# Interface edits in a minibinder against the Acadianvirus head-to-tail stopper

Target sequence: MKWHRDANGVYTSGPFTVQHHAHAGGFWTADGPHVKACSWPTKRQAQIDAGQAASARAADPNVTPVVGDVVMVSGTRRGQITAIMRGDREPLYCIVFARGRKLCLFRREIEVIVP

Starting binder, 86 residues: SEEELKKIAEELRRKFQKFMKKLRKEGGLSREEIIKKKKKFLTKTVDKREKEFNKNATPEEQEALKKMLRELMTEGYREVRKLFNQ

The two are predicted to dock like this:
């Protein structure tokens, strides 16, 4: 699971955020889909917590995708959901790939993976 | 004491709910404005209350309050983030 540092004390990976809070002696939280509300003393512990949620989501073929989810398309192309659009019958997931290529795909055409 | 910590938790929850009600009524706030207002609330309300309690508290009582505050702030952080996802 790959983490990007967005700011001092703020890390993101797909739909997940790990953040430092400078109150009550300092602590870290993980936030994102299926993450429980827990505080951790360290960044690593919060990242592990988010990683467990990410693994659980990737193991569920019926998981509902969210904006920020990293997906595999055709088993070969890794992309990220940037928007979810309403279709007449089912949602379309707008995905950005390397070099900024974009596609809008149905749920059955994507696999949610660990970011 | 445990009863004192429960009273502090109730006080802080009431103040947080008033803060959230003001945020919802104000409407049209950017993400940055909400984060700034939350930081100001935490400093003026939560940190101030902790300082007052700690003046006459043993180290064990101070740590108990910190644990309770971490739980409250984690719940509150999740409530503020819900405003961004509507």
């Amino acid at each position: 699971m790959k983490w990007h540092r967005d700011a001092n004390g703020v890390y993101t990976s797909g739909p997940f955020t790990v953040q430092h809070h400078a109150h009550a002696g300092g602590f870290w939280t993980a936030d994102g889909p299926h993450v429980k509300a827990c505080s951790w003393p360290t960044k690593r512990q919060a990242q592990i917590d988010a990683g467990q949620a990410a693994s659980a989501r990737a193991a569920d073929p019926n998981v509902t995708p969210v904006v920020g989810d990293v997906v595999m398309v055709s088993g070969t192309r890794r992309g990220q959901i940037t928007a979810i659009m309403r279709g007449d019958r089912e949602p379309l997931y707008c995905i950005v790939f390397a070099r900024g290529r974009k596609l809008c795909l149905f749920r059955r055409e994507i696999e949610v993976i660990v970011p | 004491s445990e009863e004192e910590l429960k009273k502090i938790a109730e006080e802080l929850r009431r103040k947080f709910q008033k803060f959230m009600k003001k945020l919802r009524k104000e409407g049209g706030l950017s993400r940055e404005e909400i984060i700034k207002k939350k930081k100001k609330f935490l400093t003026k309300t939560v940190d101030k209350r902790e300082k007052e309690f700690n003046k006459n508290a043993t180290p064990e009582e101070q740590e108990a309050l910190k644990k309770m505050l971490r739980e409250l702030m984690t719940e509150g952080y999740r409530e503020v983030r819900k405003l961004f996802n509507q």

The target site comprised strand residues Thr17, His21, Phe27 and Thr29 to Asp31, with loop residues His23 to Gly25 and Val35 to Ser39. The binder engaged it mainly through helix 3, while Leu42 and Asp47 of helix 2 reached target His23. All structures and binding effects here were computed, not measured.

Each variant was built from and compared with the current lead, initially the starting design. Edited residues always belong to the binder.

## Asp47→Tyr, Arg70→Lys, Tyr77→Met

Each original residue formed a hydrogen bond to the target: Asp47 with His23, Arg70 with the Ala24 backbone, and Tyr77 with Gln19. Predicted binding was reduced. The variant could not be placed reliably, and no single edit could be blamed.

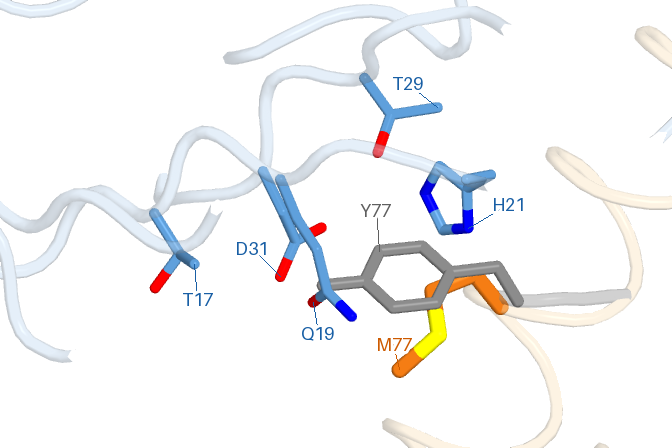
Tyr77→Met overlaid on the earlier pose near target Gln19, His21 and Asp31, with the old side chain gray, the new orange and target residues blue. Only one of the repeated predictions is pictured each time, with dashes for its possible hydrogen bonds; some don't hold up in repeat predictions, and the text doesn't count them.

## Tyr77→Leu

Besides bonding to target Gln19, Tyr77 lay against target His21 and Asp31. Computed binding went up sharply, and this variant became the current lead. Leu77 kept only the His21 contact, and binder Arg78 lost its hydrogen bond to the target Lys36 backbone. A compact, helix-favoring side chain may fit better here, although the contacts alone did not explain the gain.

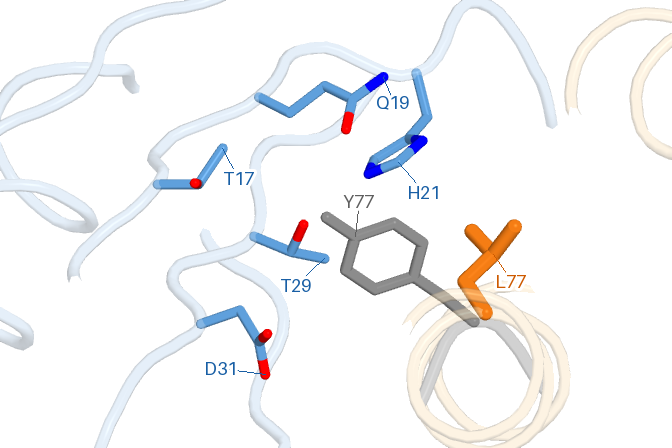
Tyr77→Leu near target Gln19, His21 and Asp31.

## Thr43→Ala, Glu50→His, Thr74→Val

On helix 2, Thr43 and Glu50 grazed target His23 and Ala24, respectively. On helix 3, Thr74 rested against target Thr29, Ala37 and Cys38. The combination was predicted to be strongly deleterious. No dependable binding geometry emerged to show why.

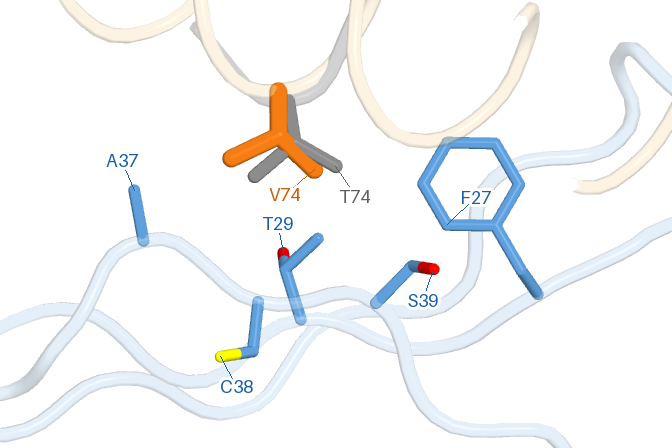
Thr74→Val near target Thr29, Ala37 and Cys38.

## Glu33→Gln, Asn54→Ser, Met73→Leu

Glu33 and Asn54 of helix 2 had no persistent target contact, whereas Met73 of helix 3 touched target His23 and Phe27. Predicted binding improved, and all three edits were carried forward. Leu73 retained Phe27, while packing against target His23 was lost both here and at binder Asp47. The less flexible leucine may cover the aromatic ring at lower entropic cost, but its contribution was not isolated.

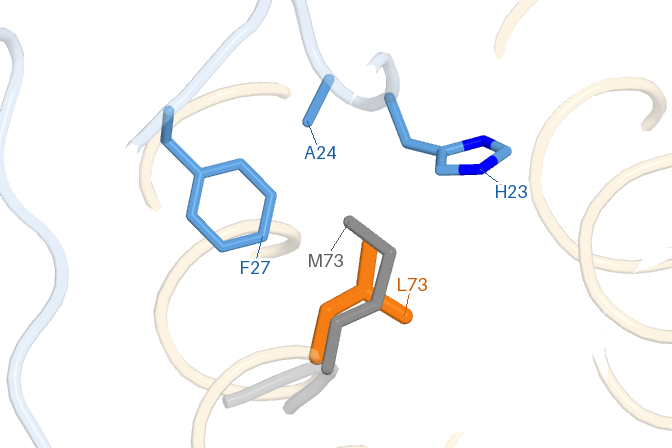
Met73→Leu near target His23, Ala24 and Phe27.

## Lys39→Tyr, Thr43→Gly, Val46→Ala

None of these helix 2 residues consistently touched the target in the current lead. Computed binding went down. Tyr39 packed against and hydrogen-bonded to target His21. Target His23 brushed Gly43 and gained packing from binder Asp47 and Leu73, but lost that of Leu42. Glycine may have weakened the helix enough to outweigh the added contacts.

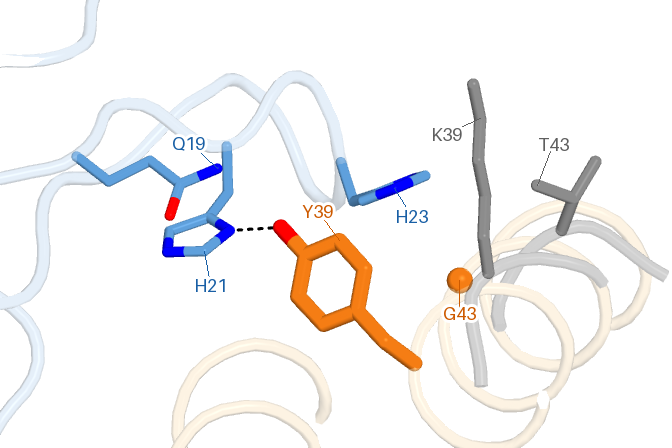
Lys39→Tyr and Thr43→Gly near target Gln19, His21 and His23, with the old binder overlaid on the new pose.

## Lys39→Tyr, Thr43→Gly

The same two noncontacting residues were replaced, this time with Val46 retained. Predicted binding was greatly reduced. Tyr39 again bonded to target His21 and also lay against target His23, which Gly43 only skimmed. Comparison with the preceding variant suggested that Ala46 had softened the penalty without any lasting contact of its own.

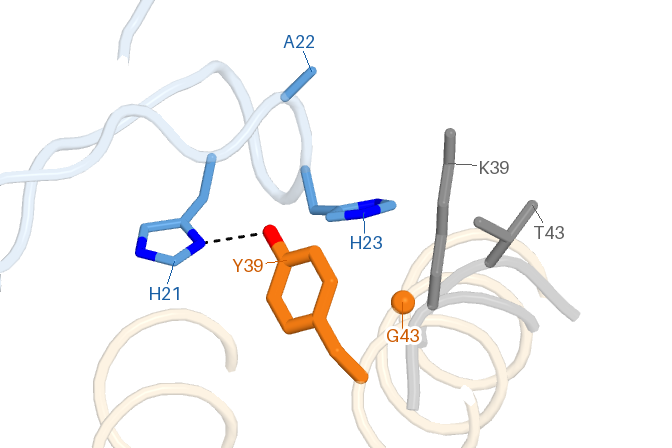
Lys39→Tyr and Thr43→Gly near target His21, Ala22 and His23, with the old binder overlaid on the new pose.

## Arg70→Lys, Leu73→Ser, Thr74→Val

Arg70 bonded to the target Ala24 backbone and shared target Phe27 with Leu73, while Thr74 met target Thr29, Ala37 and Cys38. These edits were predicted to destabilize the complex severely.

Lys70 lost the backbone bond, Ser73 bonded to target His23, and Val74 lost target Thr29. The binder shifted, its Arg31 bonding to target Pro15 and Thr17 and its Glu32 approaching the like-charged target Asp6. Binder Asp47 lost its bond to target His23, and binder Arg78 lost its links to target Asp31 and Val35. The new polar contacts apparently could not replace the old.

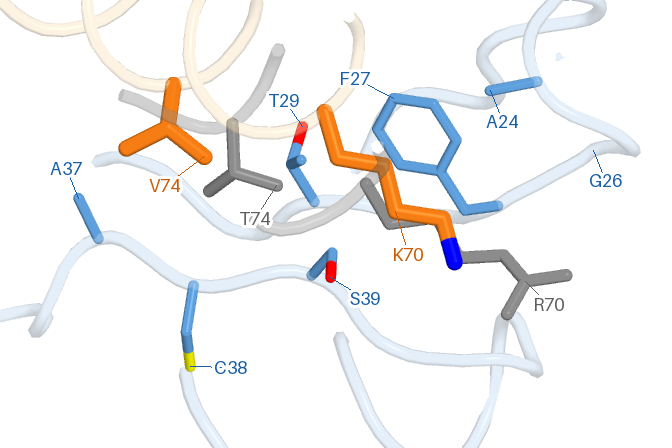
Thr74→Val and Arg70→Lys near target Ala24, Phe27, Ala37 and Cys38.

## Leu77→Tyr

Leu77, which rested on target His21, was returned to its starting identity. The reversal was predicted to be deleterious. Tyr77 still touched His21, and binder Arg78 regained its bond to the target Lys36 backbone. Leucine was thus preferred in two backgrounds, suggesting that fit at position 77 mattered more than this hydrogen bond.

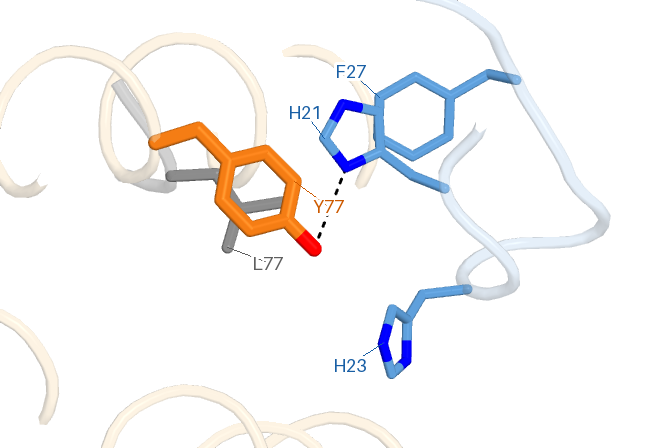
Leu77→Tyr near target His21, His23 and Phe27.

## Leu69→Tyr, Leu77→Pro, Arg81→Leu

Leu69 touched target Ala24 and Leu77 touched target His21, while Arg81 formed a hydrogen bond to target Thr17 and a salt bridge to target Asp31. Computed binding fell steeply, and the binder's placement was uncertain. Proline probably distorted helix 3, and leucine cannot form a salt bridge, but these effects were not separated.

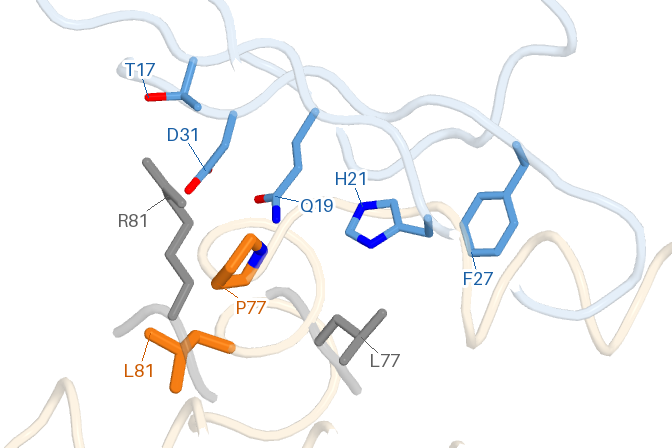
Arg81→Leu and Leu77→Pro overlaid on the earlier pose near target Thr17, His21 and Asp31.

## Glu52→Asp, Arg70→Lys

Glu52 of helix 2 had no regular target partner, whereas Arg70 engaged target Phe27 and the Ala24 backbone. Predicted binding was greatly reduced. Lys70 touched both residues but made no hydrogen bond, and Asp52 remained out of contact. Arginine's longer reach and flat guanidinium group probably suited this loop better, although an indirect cost of Asp52 could not be excluded.

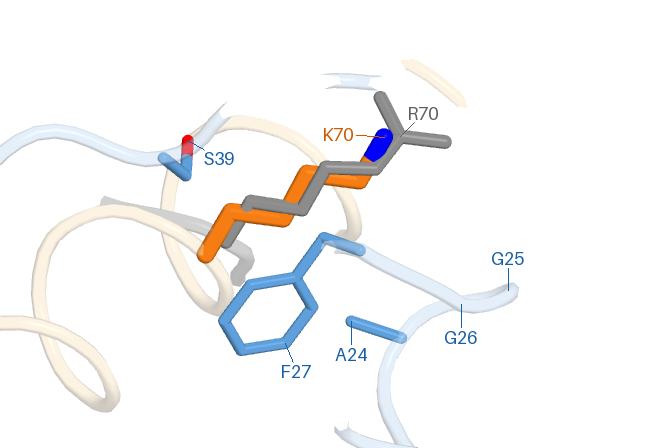
Arg70→Lys near target Ala24, Gly25 and Phe27.

## Leu42→Lys, Asp47→Tyr, Thr74→Ile

Leu42 and Asp47 both held target His23, and Thr74 sat against target Thr29, Ala37 and Cys38. The set was predicted to be highly destabilizing, and no trustworthy arrangement was found. Replacing both partners of His23 or crowding position 74 could have been responsible.

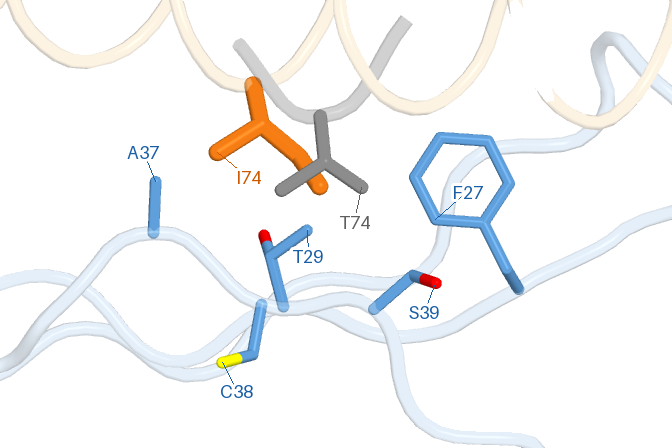
Thr74→Ile near target Thr29, Ala37 and Cys38.

## Thr74→Val, Arg81→Lys

Thr74 contacted target Thr29, Ala37 and Cys38, while Arg81 spanned target Thr17 and Asp31. Computed binding went up, making this the current lead. Val74 traded Thr29 for target Phe27 and Ser39, Lys81 preserved the hydrogen bond and salt bridge, and binder Asp47 regained packing against target His23.

Exchanging a hydroxyl for a methyl group plausibly suited this largely nonpolar patch, though neither edit was tested alone. The earlier losses with Val74 may therefore have come from its accompanying edits.

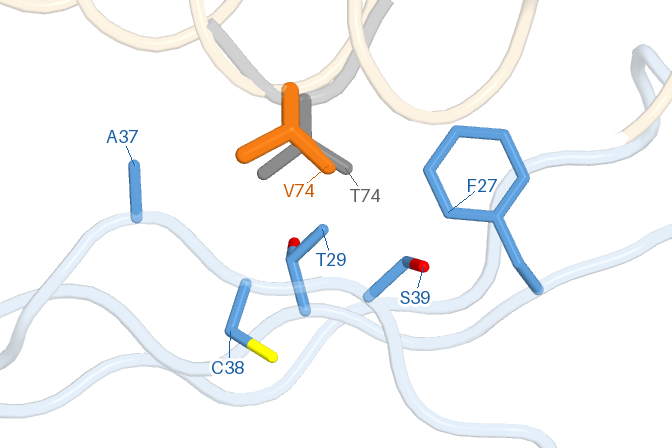
Thr74→Val near target Phe27, Ala37, Cys38 and Ser39.

## Ile35→Val

Ile35 of helix 2 made no sustained target contact. Predicted binding was essentially unchanged, and the edit was not kept. Val35 likewise stayed clear of the target. Binder Arg78 ceased packing against target Lys36, apparently at little cost.

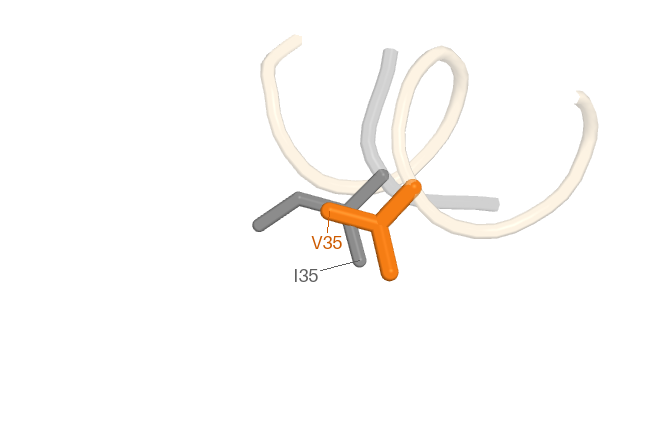
Ile35→Val, with no target residue near enough to be drawn.

## Lys40→Asp, Glu75→His, Phe84→Tyr

Lys40 of helix 2 and Glu75 and Phe84 of helix 3 all lacked stable target contacts. The edits were predicted to be beneficial and entered the current lead. Only His75 reached the target, at Ala37. Binder Arg78 gained a bond to the target Ala30 backbone and packing against target Asp31, while binder Lys81 lost its Asp31 packing. Wider loop coverage or a better seated Arg78 may have helped, but no edit could be credited individually.

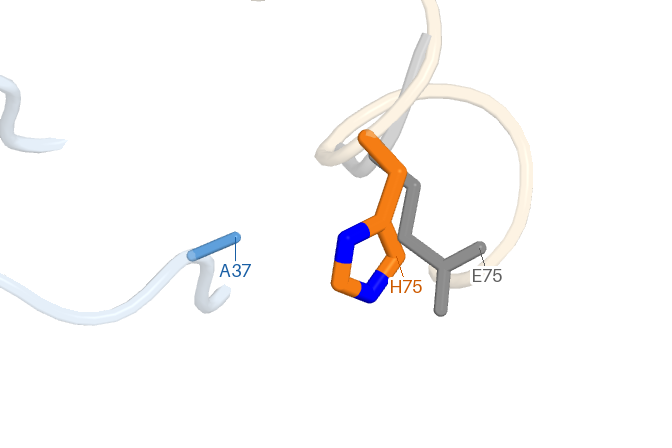
Glu75→His near target Ala37.

## Asp47→Gly, Leu69→Phe, Val74→Met

Asp47 bonded to target His23, Leu69 touched target Ala24, and Val74 lay among target Phe27 and Ala37 to Ser39. Computed binding dropped sharply, leaving no reliable model of the complex. Removing a hydrogen-bonding group while enlarging two packed side chains may have spoiled the fit.

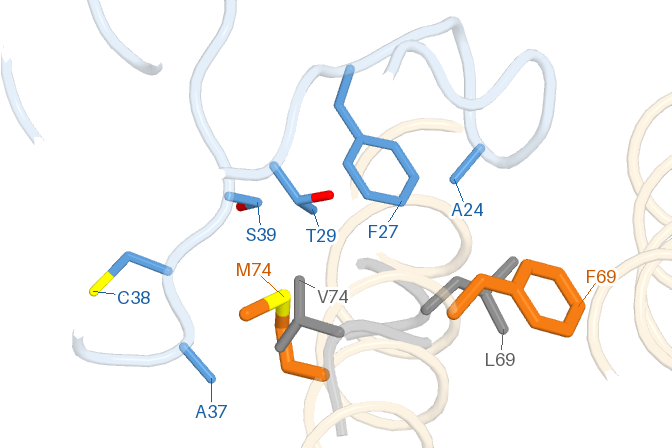
Val74→Met and Leu69→Phe near target Ala24, Phe27, Ala37 and Cys38.

## Val74→Asp

This edit changed only the valine contacting target Phe27, Ala37, Cys38 and Ser39. It was predicted to be strongly deleterious, and the binder could not be positioned with confidence. The likely cause was the cost of burying a carboxylate against a mostly nonpolar surface.

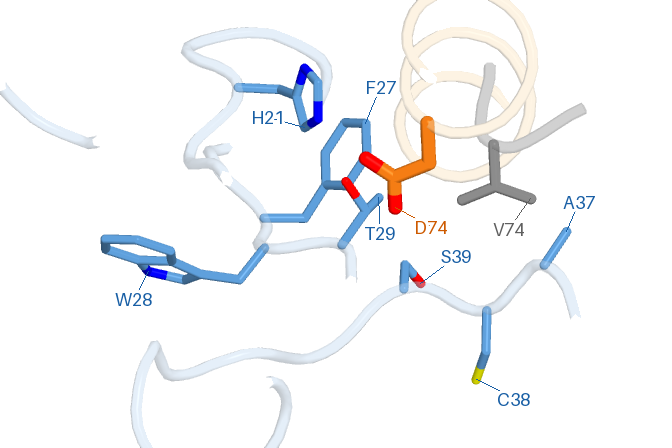
Val74→Asp overlaid on the earlier pose near target Phe27, Ala37 and Cys38.

## Final design and target preferences

The best design was the variant that added Lys40→Asp, Glu75→His and Phe84→Tyr. It also carried Glu33→Gln, Asn54→Ser, Met73→Leu, Thr74→Val, Tyr77→Leu and Arg81→Lys. Its predicted binding was greatly improved over the start, and its interface was modelled with confidence.

Final sequence: SEEELKKIAEELRRKFQKFMKKLRKEGGLSREQIIKKKKDFLTKTVDKREKEFSKNATPEEQEALKKMLRELLVHGLREVKKLYNQ

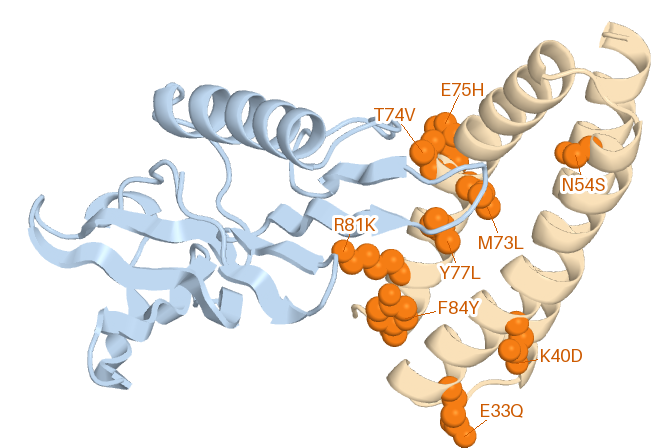
The final complex, with the target pale blue, the binder pale orange and side chains differing from the start as orange spheres.

The predictions favored compact nonpolar side chains at the center of helix 3: Leu73 on target Phe27, Val74 between that ring and the target's Ala37 to Ser39 loop, and Leu77 on target His21. Single edits supported this at positions 74 and 77.

Polar residues flanked this center, though their roles were not tested singly. Binder Arg70 bonded to the target Ala24 backbone, and binder Arg78 to the target Ala30 and Val35 backbones, while Arg78 and Lys81 supplied positive charge opposite target Asp31. At the edges, binder Leu42 and Asp47 held target His23, binder Lys66 and Leu69 covered target Ala24, and binder His75 met target Ala37.

The predictions disfavored aspartate at binder position 74 and tyrosine at 77. Combined edits also argued, less directly, against lysine at 70, replacement of Asp47, larger residues at 69 or 74, and glycine or proline within the contacting helices. Added hydrogen bonds alone did not ensure better predicted binding.